Designing a nanobody against an AtuA-like ferredoxin-fold protein

The target is a bacterial AtuA-like ferredoxin-fold domain-containing protein, or possibly one domain of it. The site considered here spans a helix, neighbouring strands and nearby loops.

Target sequence: MSDRVNVRLVDVAHARSGDKGDTANVGVIALRPEWYDLLARELTVERVAGHFRGMIDGPVERFELPNLNALNFLLHGALDGGGTLSLKTDAQGKVYSTALLRMVLHVPADEAERLGLPAAGAA

Starting binder, a nanobody of 117 residues: QLQLVESGGGLVQAGGSLRLSCTASGSYKGMGWFRQGPGKEREFVAYIHIDKPKTYYADSVKGRFTISRDNAKNTLYLQMNSLKSEDTAVYYCAASDGWNAFGPAVWGKGTRVTVSS

Backbone model:
């Protein structure tokens, strides 16, 4: 019943990724402090794991850094033969943050208006 | 169909040890343990690949817990040492063809571990 709008993660957050061993580490920071609670609600371990389906071969962990308006994800098995992006290079490290930012959030329209979220175009 | 049967939970004194077992049927790429404490969300504990020598642990259990597998019995183990009250939880065995999407594909029913001070 409630209307929803599409919000591209890249328009509301910045992300950086790195690695240690076969685990990718992706930090996500809200571009505005008032958008953090939305990110924390929407970027669940389940949704992030689903987004990386076929790209990682282990569990996803999430850590909240609310004093930095940030979330940190560990993507286990990202760099050890788990998918098409599992080959290790410097470019491999950047791929996970870029891939995460391609997520699209489906947000109630009244919440998007209240928060001033950049609307994605109609599909 | 993949089926998972946990055992080994119980009451244990702080500083004590307990070993959980999970017997699986079917084929999978990896198995792991999750836990849910009172009033908390389910959290990752440990994971082991079936086909390669890779294990992963939550930081809160590193050095205290050891995940292992007996391939002949198709059984997953979690050896829990130096138990603390914060380890009190229902422990779930989980398995998946790939831990890459929505978390584990199949969950056990859970086994309760209570650590008394």
């Amino acid at each position: 019943m409630s209307d929803r709008v599409n919000v591209r993660l890249v328009d509301v957050a910045h992300a950086r990724s790195g690695d240690k061993g076969d685990t990718a580490n992706v930090g996500v920071i809200a571009l505005r402090p008032e958008w953090y609670d939305l990110l924390a609600r929407e970027l669940t371990v389940e949704r992030v794991a689903g987004h990386f389906r076929g790209m990682i071969d282990g569990p996803v962990e999430r850590f909240e850094l609310p004093n930095l308006n940030a979330l940190n994800f560990l993507l286990h098995g990202a760099l050890d033969g788990g998918g098409t992006l599992s080959l290790k290079t410097d470019a491999q490290g950047k791929v996970y943050s870029t891939a995460l930012l391609r997520m699209v959030l489906h947000v109630p329209a009244d919440e998007a208006e209240r928060l001033g979220l950049p609307a994605a175009g109609a599909a | 169909q993949l089926q998972l049967v946990e055992s080994g939970g119980g009451l244990v004194q702080a500083g004590g040890s307990l070993r959980l077992s999970c017997t699986a049927s079917g084929s999978y790429k990896g198995m792991g343990w999750f836990r849910q404490g009172p009033g908390k969300e389910r959290e990752f504990v440990a994971y082991i690949h079936i086909d390669k020598p890779k294990t992963y642990y939550a930081d809160s259990v590193k050095g205290r817990f050891t995940i292992s597998r007996d391939n002949a019995k198709n059984t997953l183990y979690l050896q829990m040492n130096s138990l603390k009250s914060e380890d009190t939880a229902v422990y779930y065995c989980a398995a998946s063809d790939g831990w890459n999407a929505f978390g584990p594909a199949v969950w056990g029913k859970g086994t309760r571990v209570t650590v008394s001070s």

Numbering runs sequentially along each chain, not by an antibody scheme, and every mutation is in the binder. All structures and binding effects are computed rather than measured, so they could be mistaken. The starting nanobody cannot be placed reliably on the target.

1. Introduce Asn100Val and Ala101Phe and you get a decline in predicted binding relative to the start. Both add hydrophobic surface to CDR3, the third binding loop. Neither version has a dependable placement, so contacts cannot explain the decline, and the mutations are dropped.

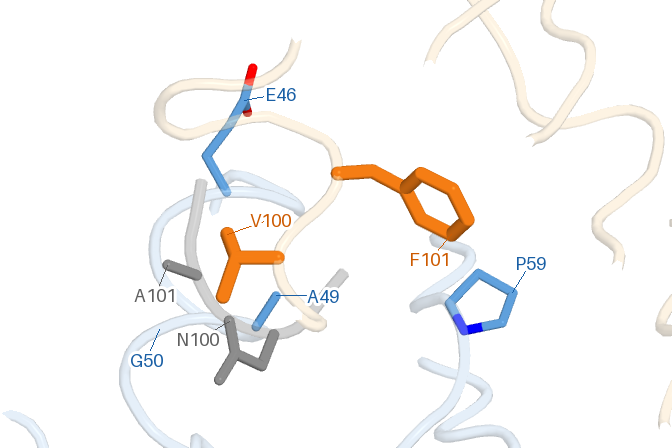
Asn100Val and Ala101Phe near target Glu46, Ala49 and Pro59, with old side chains gray, new ones orange and target residues blue. The close-ups each come from a single predicted structure, whose polar contacts are dashed; the text counts only contacts that most of the models share.

2. With His49Tyr and Ala101Trp, the prediction is a regression from the starting design. These put larger aromatics near the beginning of CDR2 and within CDR3. The binding geometry stays uncertain, leaving no structural explanation, and the start is retained.

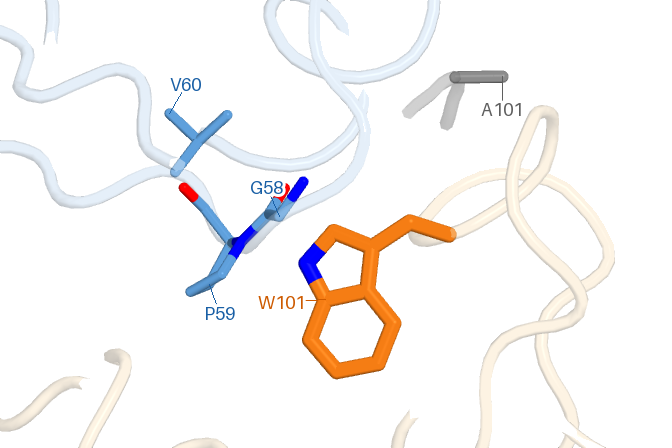
Ala101Trp beside target Gly58, Pro59 and Val60.

3. The Asn100Trp and Ala101Val variant gives a predicted affinity loss and is discarded. Again there is no trustworthy complex to inspect, though the designs up to here suggest that simply making this part of CDR3 greasier does not help.

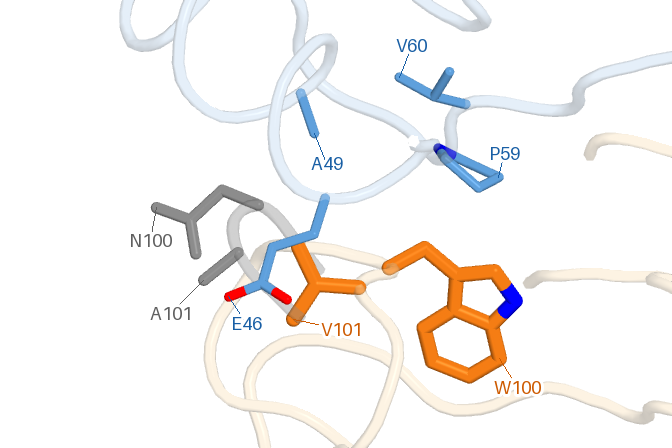
Asn100Trp and Ala101Val with target Glu46, Ala49, Pro59 and Val60.

4. Under Trp99Gln and Pro104Asn, interaction with the target is predicted to be favoured. A credible complex emerges, with Gln99 grazing target Arg53 and Gly54, and Asn104 just reaching Arg53. Such light contacts hardly explain the gain. Removing a bulky indole and a constrained proline may let CDR3 settle differently, but their effects cannot be separated. Both mutations carry forward.

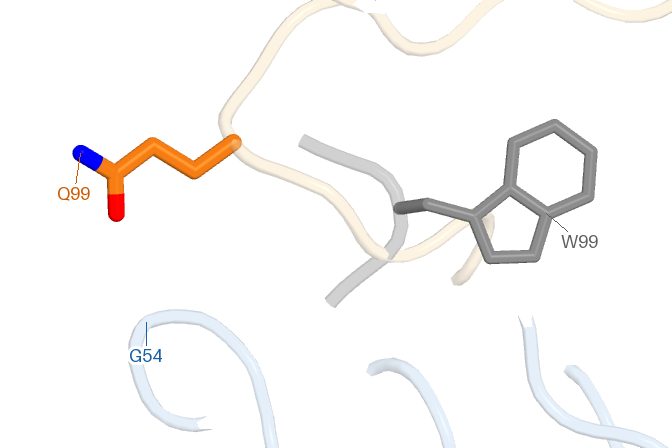
Trp99Gln next to target Gly54.

5. Introduce Tyr47Glu and Asp97Gly and modelled binding falls far below design 4. Binder Tyr47 had rested against target Gly58 and Pro59, while binder Asp97 formed a salt bridge with target Arg53. The variant gives up both the aromatic face and that charge pair, and no longer docks convincingly. Either loss could be responsible, and neither mutation is kept.

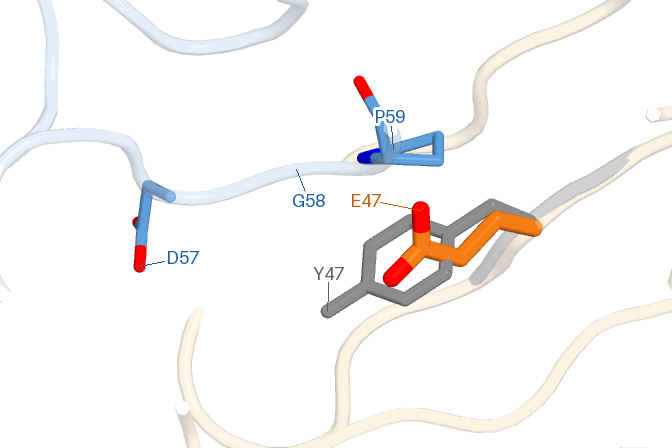
Tyr47Glu with target Asp57, Gly58 and Pro59.

6. For Tyr56Asn and Ala101Lys, the prediction is a large regression from the best design so far. Binder Tyr56 had hydrogen-bonded to target Asp22 and lain against Asp22 and His76, while binder Ala101 touched target Ala49. Asparagine may be too short to replace tyrosine, and lysine may fit poorly by the helix, but the variant's placement is too uncertain to tell. Design 4 stays.

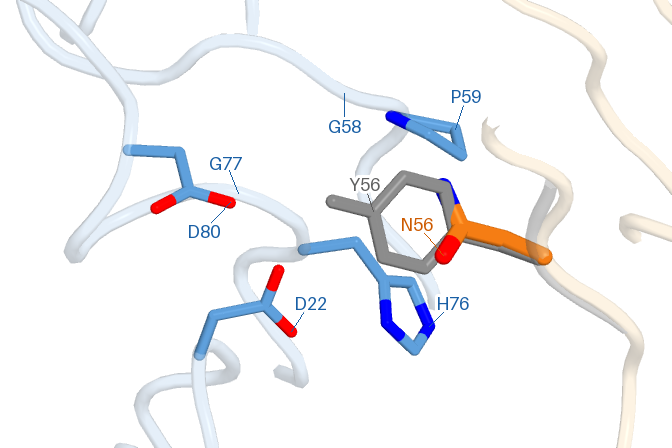
Tyr56Asn among target Asp22, Pro59, His76 and Gly77.

7. The Asn100Thr and Asn104Asp variant comes out at roughly equal predicted affinity. Asp104 turns a glancing contact with target Arg53 into a salt bridge, Thr100 remains peripheral, and binder His49 now meets target Asp57. The new charge pair may only repay the cost of shedding its water. The mutations are not adopted.

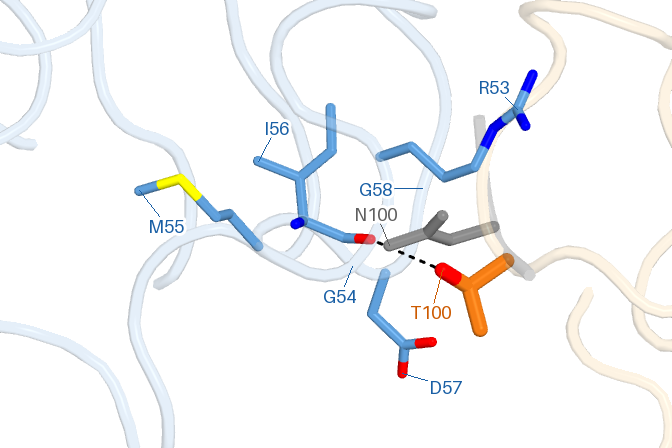
Asn100Thr alongside the target stretch from Arg53 to Gly58.

8. Under Gln99Trp and Asn100Trp, binding is expected to be disfavoured. The two amides had skimmed the target around Arg53 and Gly54, and with tryptophans in their place the complex becomes ill-defined. Adjacent indoles may be too bulky here, which would agree with designs 3 and 4. Both are dropped.

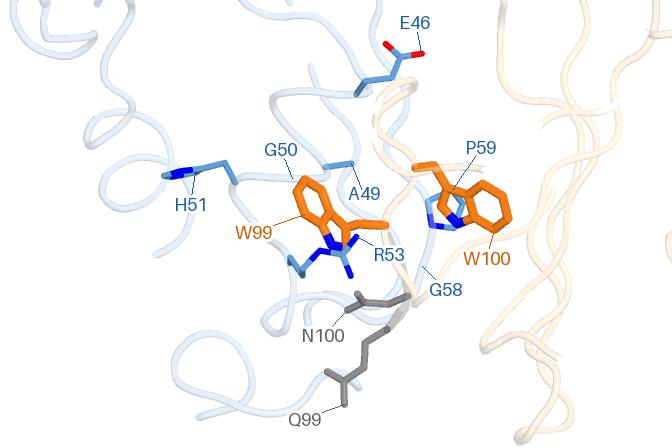
Gln99Trp and Asn100Trp with target Ala49, Gly50, Arg53 and Pro59.

9. Introduce Asn100Thr and Phe102Tyr and you get essentially no shift in predicted binding. Binder Phe102 had contacted target Pro59. Tyr102 also reaches target Val45, Glu46, Ala49 and Val60 and hydrogen-bonds to the Val60 backbone, while Thr100 sits against Ala49. The broader contact brings no evident benefit, for reasons the structure leaves unclear, so design 4 stands.

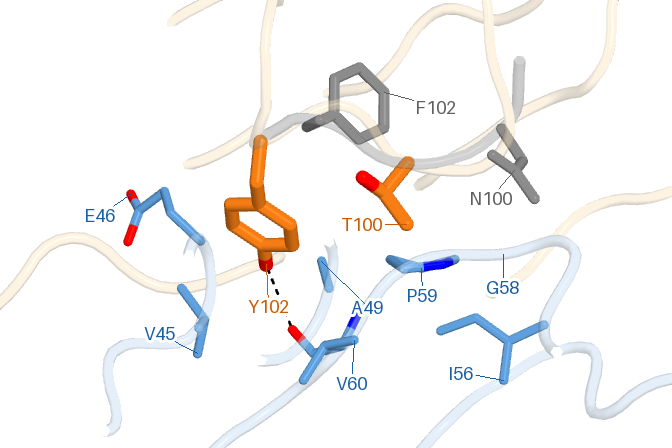
Asn100Thr and Phe102Tyr near target Val45, Ala49, Pro59 and Val60.

10. With Tyr47Thr and Gly103Asp, the prediction is about level with the best design so far. Where glycine had only brushed the helix, Asp103 lies against target Ala49 and Gly50 and forms a salt bridge with Arg53. Binder Asn100 also gains a hydrogen bond to target Asp57. However, the smaller Thr47 loses target Gly58, and binder Phe102 loses target Pro59. Gains and losses may cancel, and neither mutation is kept.

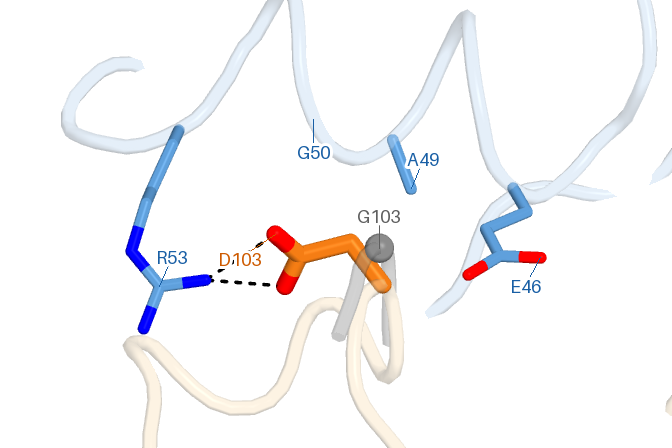
Gly103Asp with target Glu46, Ala49, Gly50 and Arg53.

11. The Phe102Asn and Gly103Glu variant gives a predicted affinity gain. Asn102 trades target Pro59 for Val45, Ala49 and Val60, hydrogen-bonding to the Val60 backbone. Glu103 lies along target Arg53 and forms a salt bridge with it. Binder His49 and Tyr56 gain hydrogen bonds to target Asp57, although Tyr56 leaves target Asp22. A compact amide plausibly suits the exposed strand backbone while a long acid reaches the arginine, but the credit belongs to the pair. Both carry forward.

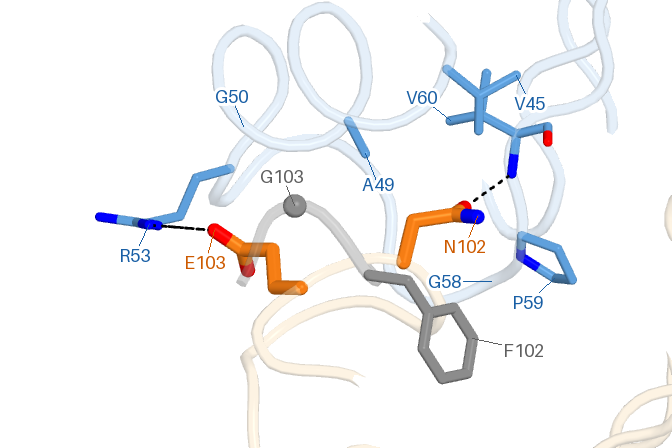
Phe102Asn and Gly103Glu beside target Val45, Ala49, Arg53 and Val60.

12. Under Gly30His, His49Lys and Ala101Ile, the modelled interaction is favoured over design 11. Lys49 replaces histidine's hydrogen bond to the backbone of target Asp57 with a salt bridge, and His30 just reaches that aspartate. Ile101 contacts target Pro59, where alanine had touched both Gly58 and Pro59. Elsewhere, binder Tyr47 gains target Gly58 and binder Tyr56 returns from Asp57 to Asp22, while binder Lys52 loses its bridge to Asp57 and binder Phe44 leaves target His76. The gain may reflect this whole rearrangement, and all three mutations are kept.

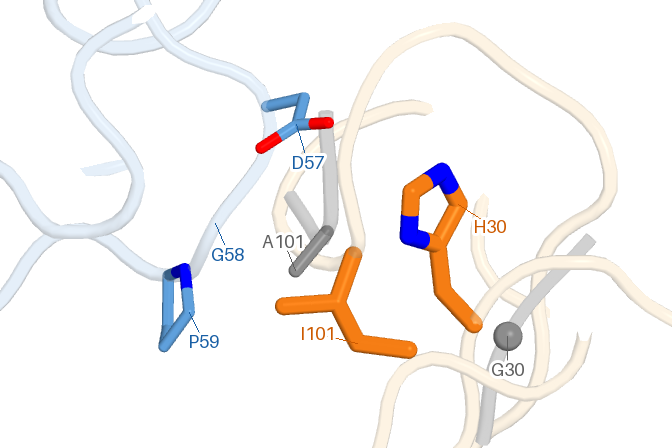
Ala101Ile and Gly30His with target Asp57, Gly58 and Pro59.

13. Introduce Tyr56Lys and Glu103Tyr and predicted binding declines. Lys56 forms a salt bridge with target Asp22, hydrogen-bonds to Thr23 and still touches His76, but lacks tyrosine's contacts with Pro59 and Gly77, including a backbone hydrogen bond to the latter. Tyr103 stays against target Gly50 and Arg53 but cannot form a salt bridge. The new polar contacts apparently do not cover these losses, so design 12 stays.

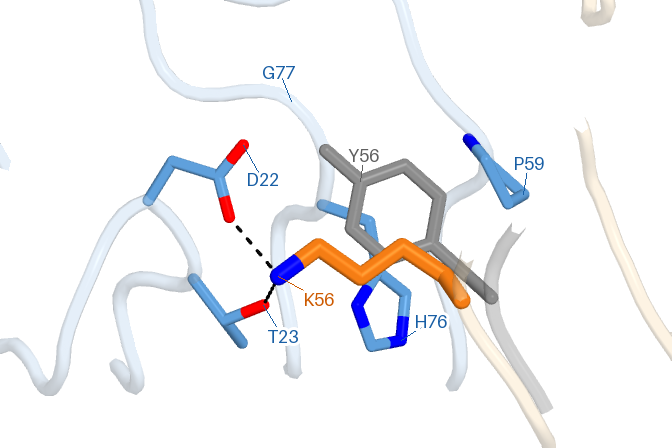
Tyr56Lys among target Asp22, Thr23, Pro59, His76 and Gly77.

14. For Ile101Val and Asn102Tyr, the prediction shows no real change from the best design so far. The shorter Val101 only grazes target Asp57 and Pro59. Tyr102 keeps the hydrogen bond to the target's Val60 backbone and adds contact with Val45 and Pro59, while binder Glu103 loses target Ala49 and Gly50. The ring may offset looser packing on either side. Neither mutation is adopted.

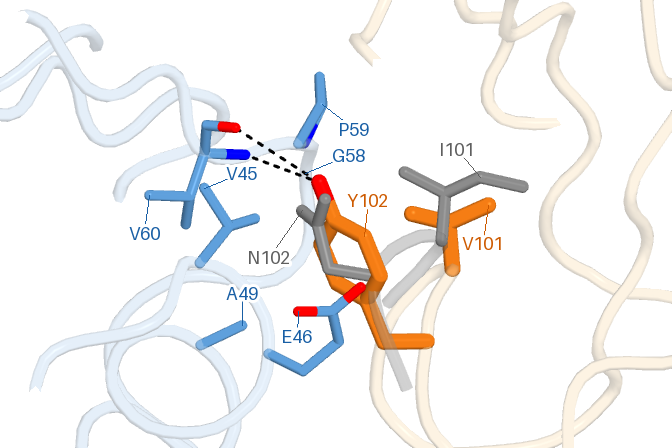
Ile101Val and Asn102Tyr near target Val45, Ala49, Pro59 and Val60.

15. The Ile50Val and Gln99Pro variant gives a predicted affinity gain over design 12. Binder position 50 has no consistent target contact either way, and Pro99 leans on target Arg53 as glutamine did, so contacts do not explain the result. Proline may hold CDR3 in a suitable shape, or valine may act within the nanobody. Both carry forward.

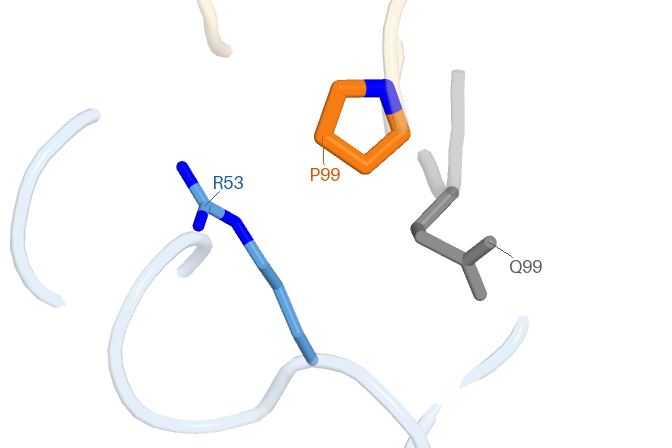
Gln99Pro next to target Arg53.

16. Under Pro99Leu and Ile101Val, interaction is predicted to be strongly disfavoured. Leu99 still meets target Arg53 and Val101 still meets target Pro59, so the contacts offer little explanation. Since Ile101Val was tolerated in design 14, losing proline's rigidity is a plausible cause, although Tyr102 could have masked a cost there. Design 15 stays.

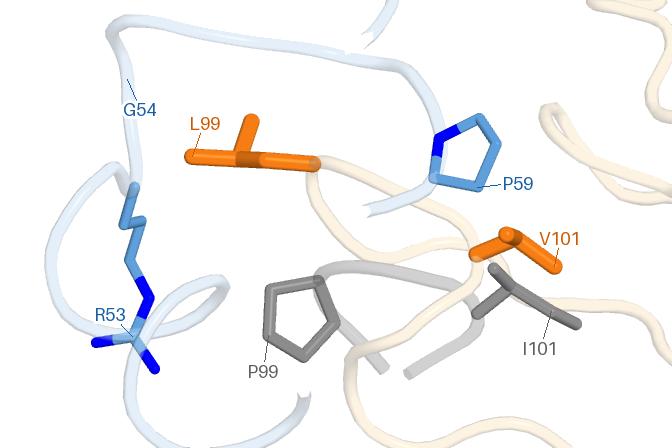
Pro99Leu and Ile101Val with target Arg53, Gly54 and Pro59.

17. Introduce Pro99Tyr and Ala105Pro and you get a decline in computed binding. Tyr99 retains contact with target Arg53, binder position 105 makes no lasting contact before or after, and binder Asn100 gains target Asp57. With no contact lost, loop shape is a possible cause, whether from removing one proline or adding another. Both mutations are dropped.

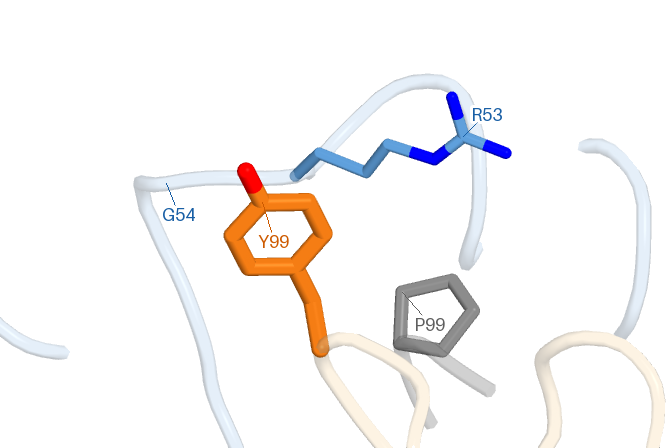
Pro99Tyr beside target Arg53 and Gly54.

The overall best is design 15, which differs from the start by Gly30His, His49Lys, Ile50Val, Trp99Pro, Ala101Ile, Phe102Asn, Gly103Glu and Pro104Asn. It is predicted to bind far better than the starting nanobody, with moderate confidence in the modelled interface.

Final sequence: QLQLVESGGGLVQAGGSLRLSCTASGSYKHMGWFRQGPGKEREFVAYIKVDKPKTYYADSVKGRFTISRDNAKNTLYLQMNSLKSEDTAVYYCAASDGPNINENAVWGKGTRVTVSS

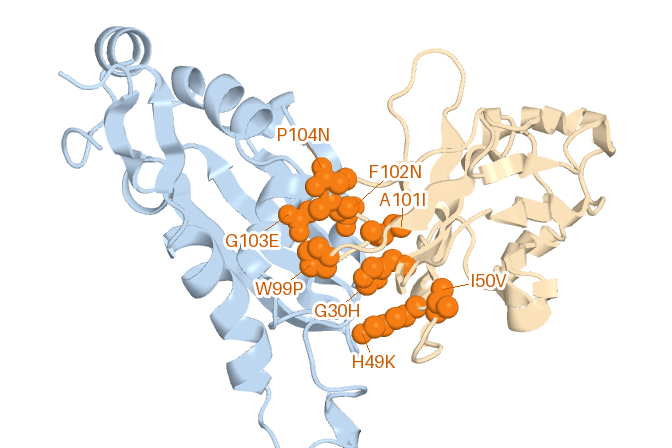
The whole final complex, with the target pale blue, the binder pale orange and side chains that differ from the start as orange spheres.

So what does this target want? The predictions favour aromatic and aliphatic side chains around target Pro59, supplied by binder Phe44, Tyr47, Tyr56 and Ile101. Tyrosine appears especially suited to position 56, where it combines packing with hydrogen bonds to target Asp22 and the Gly77 backbone. At binder position 102, they favour a side chain that can hydrogen-bond to the target's Val60 backbone, as asparagine and tyrosine both do.

Around that centre, the favoured design pairs binder Glu103 with target Arg53 and binder Lys54 with target Asp22, and sets a compact proline at position 99 against Arg53. Binder Lys49 arrived in an improving design, but its bridge to target Asp57 is not among the main final contacts. Binder Glu41 remains close to target Glu64, a possible repulsion that no design tests.

The predictions argue against loading positions 99 to 101 with large aromatics, replacing Pro99, or stripping out Tyr56 or the Tyr47 and Asp97 pair. They also show that an extra salt bridge or a wider contact patch need not improve a design. Because the mutations came in groups, each preference at a single position remains an inference.